# A minibinder against a Herbaspirillum response regulator, mutation by mutation

We started with a 75-residue minibinder that laid two helices against its target, a response regulator from Herbaspirillum.

Target sequence: MMSEGDDFSPSHRPIAVIDDDLGVRAALCNLLDSAGYRSCSFDCGEDFLVSPCLEQACCAIVDLGLARMSGFELAEQLAQLRPTLPLLLISAQVTPAQRQRALALGFPLLTKPVDADTLLVLLTATLLYGRT

Starting binder: SEKAPKGFTPEELADLFTQLVIGLQLKLKKLKKKLKKNPGDKKLQKEIRETEDHLEAVKEKFPKAWEIIERRKNQ

Folding the sequences together gives this model.
């Protein structure tokens, strides 16, 4: 069942959440819902790439530690398929190599567990463009 | 002036937003380079305007963080 309404939501387009941890996906989707966003979630990058959400999403939150296709591999495919899609990267353990690669790609990288206020503030800035 | 979200200083906001702003600025630079090669391309013109509007929206909403990001670039 969709949330109550979209009369004051930033966009009708969903935020995609890709993380193989069910608890993380549930927590992120609940947080997004409480803030008035719609979401679609996936436990792997491959399922996202073949879903209707690929075309519909206004942002994707991508776990770098995905078990199959890695989060960076997913980000590289998205650069070709949806080059304007903003990504927010998350990781249980942020290594110097991950930080350097995220910086080179120009995407924010957050450490899990993701602080709710940090994520929502970053989403506000990320989605300002699509508000009208 | 700018109202800081729950416990964030302008410096912390600048840290969070730096990659977003830099990414948008790099995108804008690439789009303008492409437009020079195809000056009448309406899709590129629209995409440039949208990217500029996004950067301006971030600046208007978070002006102190914006100033810090810009100052760090010029140091």
């Amino acid at each position: 069942m969709m949330s109550e309404g979209d009369d004051f939501s930033p966009s009708h387009r969903p935020i995609a959440v890709i993380d193989d941890d069910l608890g993380v996906r549930a927590a992120l989707c609940n947080l997004l819902d409480s803030a008035g966003y719609r979401s679609c979630s996936f436990d792997c990058g491959e399922d996202f790439l073949v879903s209707p959400c690929l075309e519909q999403a206004c942002c994707a939150i991508v776990d770098l530690g995905l078990a199959r296709m890695s989060g960076f591999e997913l980000a590289e495919q998205l650069a070709q398929l949806r080059p304007t899609l903003p990504l927010l990267l998350i990781s249980a353990q942020v290594t110097p190599a991950q930080r350097q690669r995220a910086l080179a790609l120009g995407f924010p990288l957050l450490t899990k567990p993701v602080d709710a206020d940090t994520l929502l503030v970053l989403l506000t800035a990320t989605l300002l463009y699509g508000r009208t | 002036s700018e109202k800081a979200p729950k416990g964030f200083t302008p410096e912390e906001l600048a840290d969070l937003f730096t990659q977003l702003v830099i990414g948008l600025q790099l995108k804008l630079k690439k789009l303008k380079k492409k437009l020079k090669k195809n000056p009448g391309d309406k899709k590129l013109q629209k995409e440039i305007r949208e990217t500029e509007d996004h950067l301006e929206a971030v600046k208007e909403k978070f002006p102190k963080a914006w100033e810090i990001i810009e100052r760090r670039k010029n140091q």

Every structure and binding change here came from a predictive model, and none was measured.

On the binder's first helix, L16, F17 and L20 covered a target helix bearing T118, V121, L122 and A125, while Q19 reached the target loop at F107 and P108. On the second, H54 hydrogen-bonded to the backbone of target A125 and T126.

Throughout, residues numbered 80 or higher are the target's, and the rest are the binder's. Each step was built on and compared with the reference, the best design so far.

## T9N + L13Q

Following T9N + L13Q, the complex showed greatly impaired predicted binding. Loop residue T9 had made no lasting contact, and L13, on the first helix, had only grazed V121. Yet the variant could not be placed reliably. Those sparse contacts hardly explain this, though leucine may have supported the binder's fold.

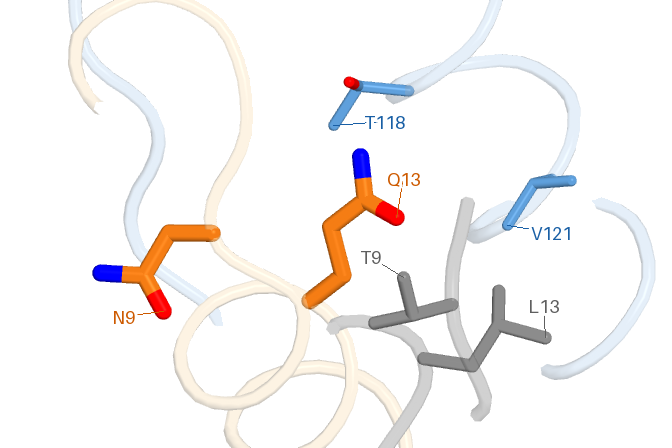
T9N + L13Q on the earlier pose near T118 and V121, with old side chains gray, new ones orange and target residues blue. Throughout, dashed lines are the polar contacts of just the one model drawn; some don't hold up in repeat predictions, and the text doesn't count them.

## F17L + F62E

In terms of predicted binding, F17L + F62E made the binder inferior to the reference. F17 had rested against V121, L122 and A125, which the smaller leucine only brushed. Loop position 62 traded A125 for packing and a hydrogen bond with Y129, and H54 lost its bond to T126. Thinner hydrophobic coverage plausibly contributed.

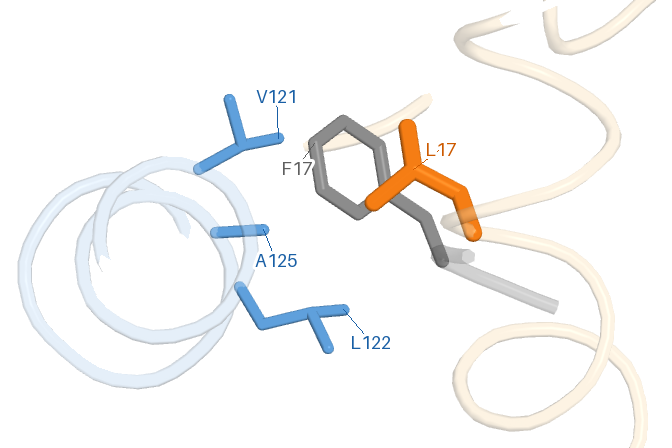
F17L beside target V121, L122 and A125.

## Q19V + L20S

What Q19V + L20S did, basically, was sharply reduce modelled binding. Q19 had hydrogen-bonded to the F107 backbone, and L20 had covered A125; afterward, no dependable arrangement emerged. Valine's side chain cannot hydrogen-bond, and serine offers little nonpolar surface, so either could have been responsible.

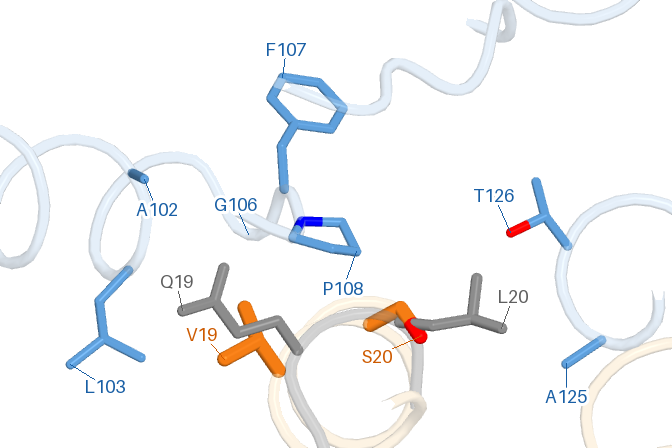
Q19V + L20S on the earlier pose, with target F107, P108 and A125.

## H54M + F62V

For H54M + F62V, the model expected binding to fall steeply. Both original residues had met A125, and the variant's position became uncertain. Methionine cannot reproduce histidine's bonds to the target backbone, and valine has less reach than phenylalanine, but their effects were not separated.

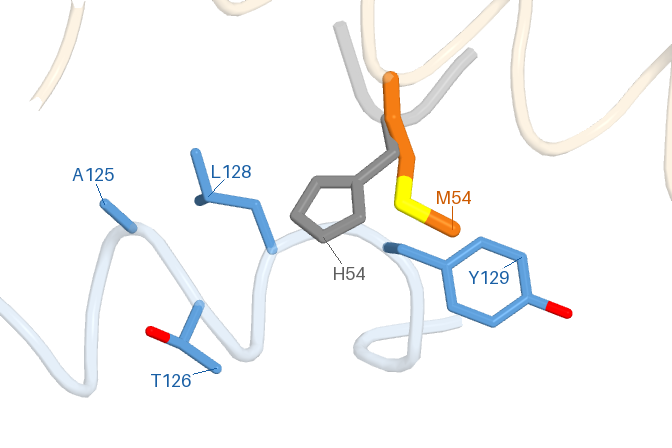
H54M on the earlier pose, with target A125, T126 and Y129.

## Q19E + K61E

Variant Q19E + K61E was predicted to be strongly affinity-lowering. Q19 had engaged the target loop, while K61, on the second helix, had skimmed L128. With both negatively charged, no convincing complex formed in the model. The charge shift might have disturbed either the interface or the binder itself.

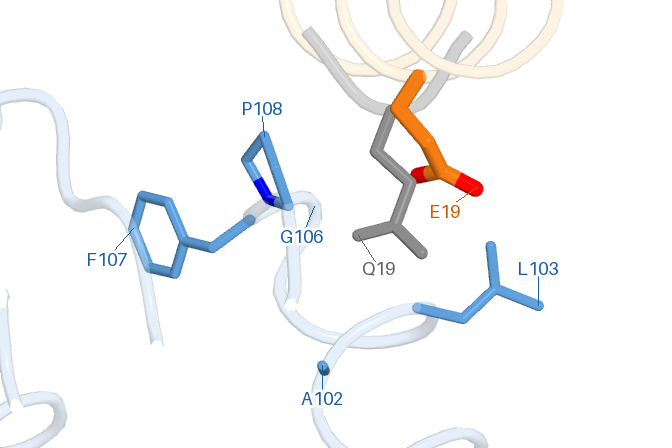
Q19E on the earlier pose, near target L103, F107 and P108.

## E47I

Following E47I, the complex showed improved predicted binding. On the second helix, glutamate had touched T84, whereas isoleucine lay against both P83 and T84. Elsewhere, Q19 gained a hydrogen bond to the L109 backbone. A branched hydrocarbon probably suited the proline ring and threonine methyl better than a charge did. This became the reference.

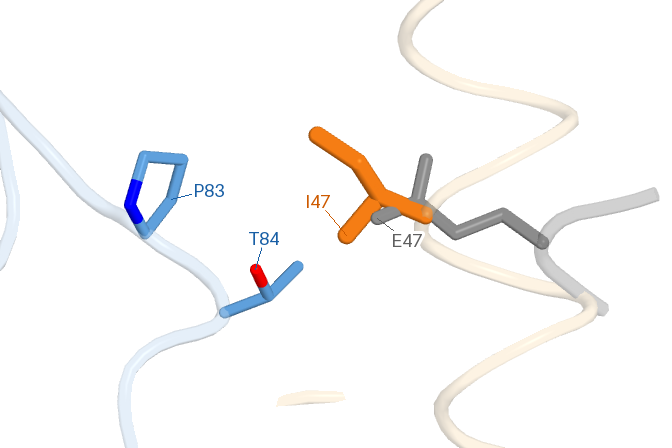
E47I beside target P83 and T84.

## Q19K + E50D

As for binding the target, Q19K + E50D was predicted to leave the binder far inferior to the reference. Q19 had contacted F107, P108 and L109, and second-helix E50 had leaned on Y129. The variant had no trustworthy placement. Lysine may have been repelled by nearby R99, and the shorter aspartate may have missed Y129.

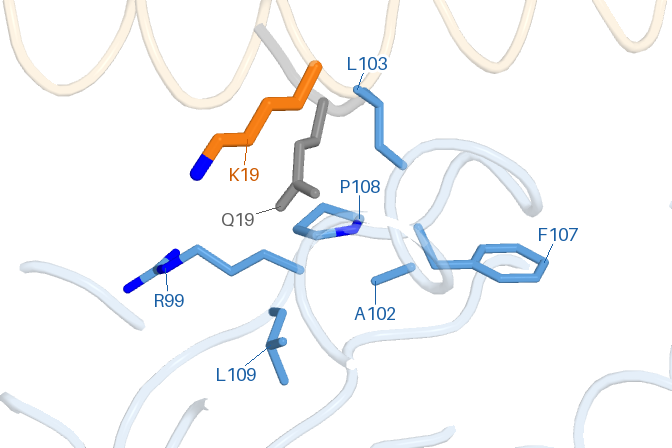
Q19K on the earlier pose, near target R99, F107, P108 and L109.

## I22M + L24N

What I22M + L24N did was boost computed binding. On the first helix, I22 had touched L103, but methionine kept no regular partner, and position 24 had none before or after. L16 also lost V121, and Q19 its bond to L109. The contacts did not explain the gain. Both mutations were carried forward.

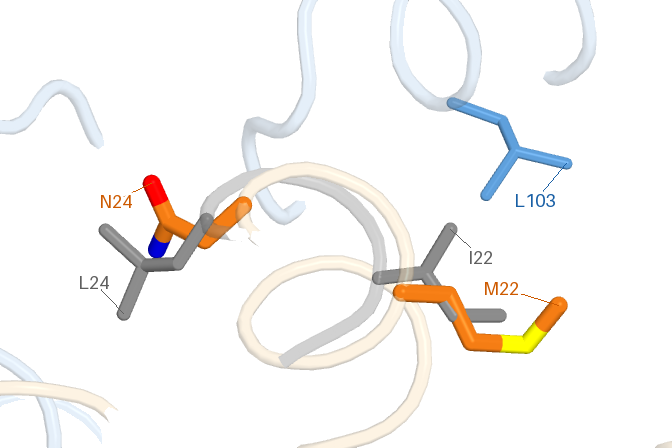
I22M + L24N with target L103.

## K6Y + Q19I

For K6Y + Q19I, the model expected binding to rise. Loop residue K6 had lacked a stable partner, while tyrosine spread over D117, L120 and V121. Isoleucine kept glutamine's contacts with L103, F107 and P108 without its hydrogen bond, and N24 now bonded to the G106 backbone. The added aromatic surface offered a tempting explanation, though the mutations came together. Both entered the reference.

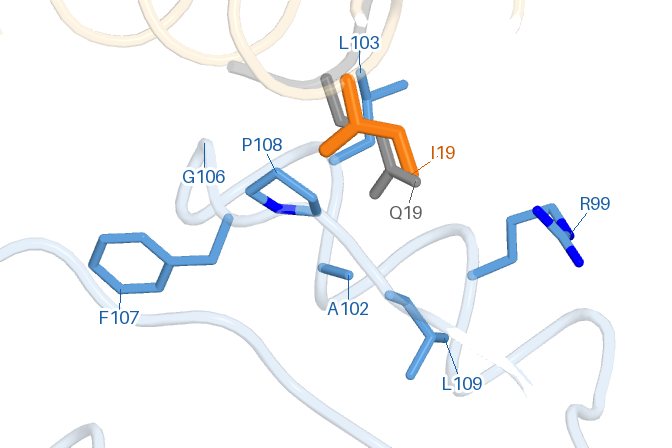
Q19I among target L103, G106, F107 and P108.

## F17I + L20F

Variant F17I + L20F was modelled as severely affinity-lowering. F17 and L20 had jointly covered the patch around A125, and their replacements found no clear seat. Both remained hydrophobic, which suggested that shape mattered: a ring at 20 apparently could not replace one at 17.

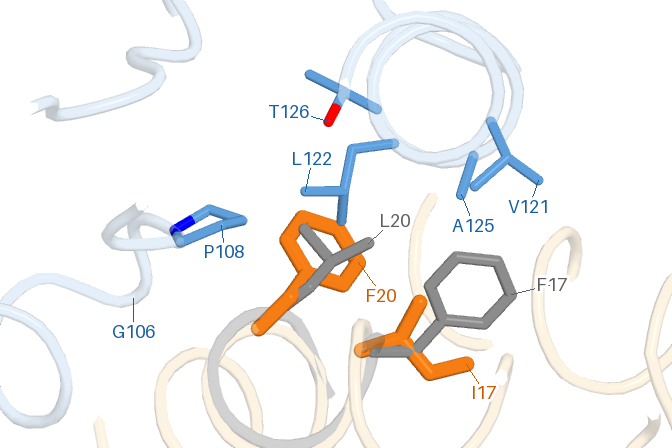
F17I + L20F on the earlier pose, with target V121, L122 and A125.

## F17I + H54F

Following F17I + H54F, predicted binding was badly impaired. The binder could no longer be positioned with confidence. Isoleucine probably covered less of V121, L122 and A125, while phenylalanine at 54 kept a ring but lacked the nitrogens for bonding to A125 and T126.

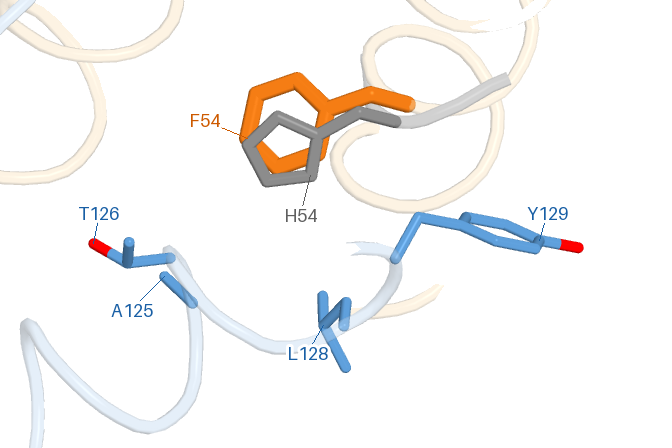
H54F on the earlier pose, with target A125, T126 and Y129.

## Y6L + K43E

In terms of expected binding, Y6L + K43E made the binder much worse than the reference. Leucine touched only T118, giving up tyrosine's spread across D117, L120 and V121. On the second helix, K43 had brushed Q80 and P83, while glutamate held no consistent contact. The binder shifted, and D53 lost Y129. This fitted a role for the tyrosine without isolating it.

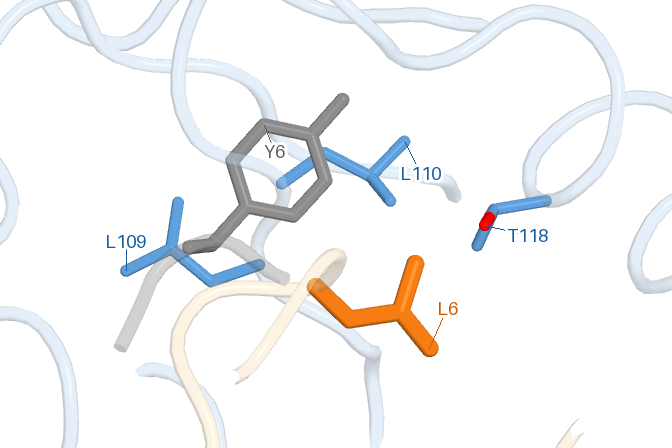
Y6L near target L109, L110 and T118, with the old binder laid onto the new pose.

## I19Q + H54Y

What I19Q + H54Y did, in essence, was reduce predicted binding. Glutamine bonded to the A102 backbone and kept L103, but left F107 and P108. Tyrosine retained the bond to A125 and lay against L128 and Y129, but lost T126. L20, N24 and D53 also lost contacts, which new ones from F8 and K27 apparently did not offset.

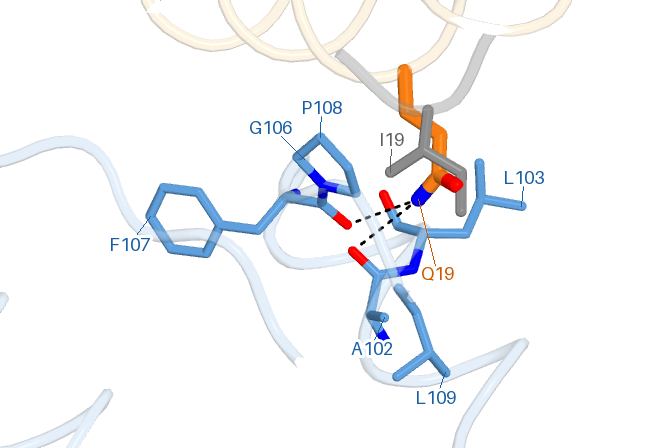
I19Q near target A102, L103, F107 and P108.

## G23Q + I47V

For G23Q + I47V, the model expected binding to fall a long way. G23, on the first helix, had sat just within reach of L103 and G106, and I47 had covered P83 and T84. No reliable complex emerged. Glutamine may have crowded a space suited to glycine, while valine trimmed the nonpolar surface at 47.

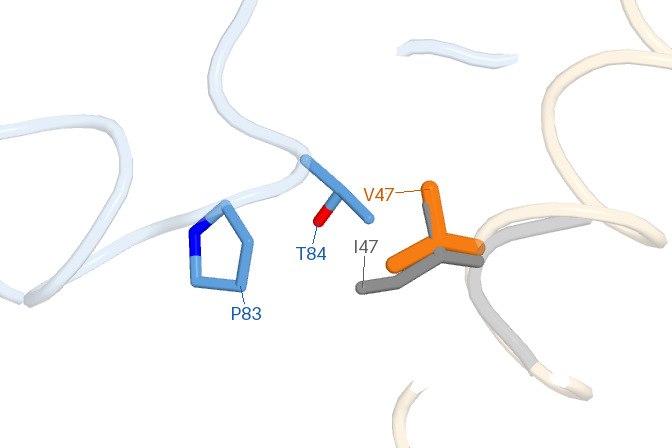
I47V on the earlier pose, beside target P83 and T84.

## I19K

Variant I19K was computed to be strongly affinity-lowering. Isoleucine had nestled against L103, F107 and P108, and lysine alone sufficed to leave the placement unresolved. A positive charge was presumably unwelcome on this nonpolar patch near R99.

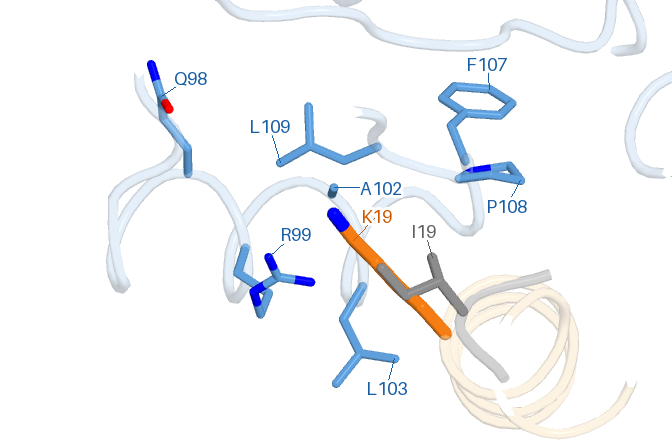
I19K on the earlier pose, near target R99, L103, F107 and P108.

## I19E

Following I19E, the complex showed roughly unchanged predicted binding, and the reference kept isoleucine. Glutamate preserved the contacts with L103, F107 and P108 and added a salt bridge to R99. The sign of the charge therefore seemed to matter. This also cast suspicion on K61E in the earlier Q19E + K61E pair, although the background differed.

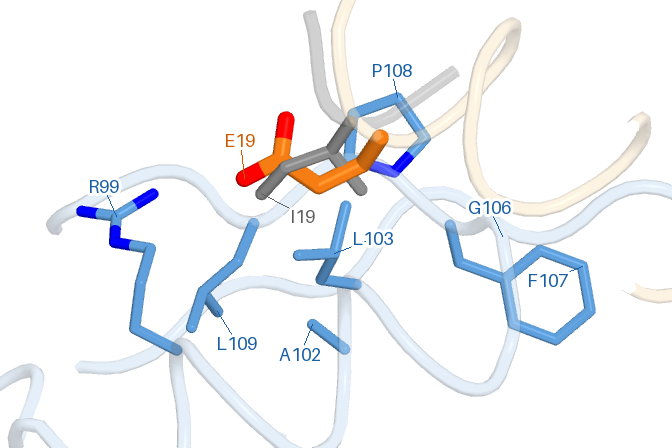
I19E with target R99, L103, F107 and P108.

## E47I + I22M + L24N + K6Y + Q19I

The best design overall carried these mutations. Its predicted binding was far better than the start's, and its interface was modelled with confidence.

Final binder: SEKAPYGFTPEELADLFTILVMGNQLKLKKLKKKLKKNPGDKKLQKIIRETEDHLEAVKEKFPKAWEIIERRKNQ

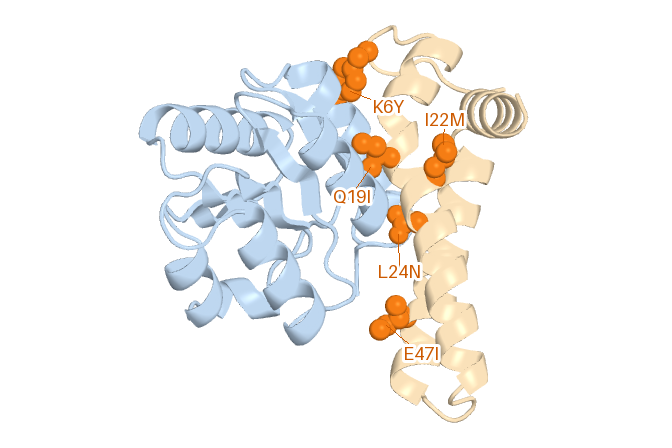
The whole final complex, with the target pale blue, the binder pale orange and side chains that differ from the start as orange spheres.

So what did this target want? The predictions favored well-fitted nonpolar coverage of its helix from D117 to A125, supplied by aromatic Y6 and F17 and leucines at 13, 16 and 20. At that helix's end, they favored H54, bonding to the backbone of A125 and T126, with F62 nearby. These preferences came largely from paired mutations, so individual credit remained uncertain.

Single mutations spoke more clearly. Against P83 and T84, the predictions preferred isoleucine to glutamate at 47. At 19, they accepted isoleucine or glutamate, both lying against L103, F107 and P108, and rejected lysine. More tentatively, they argued against shrinking residues 6, 17 or 62, replacing L20 or H54, making 13 polar, adding bulk at 23, or putting a negative charge at 61.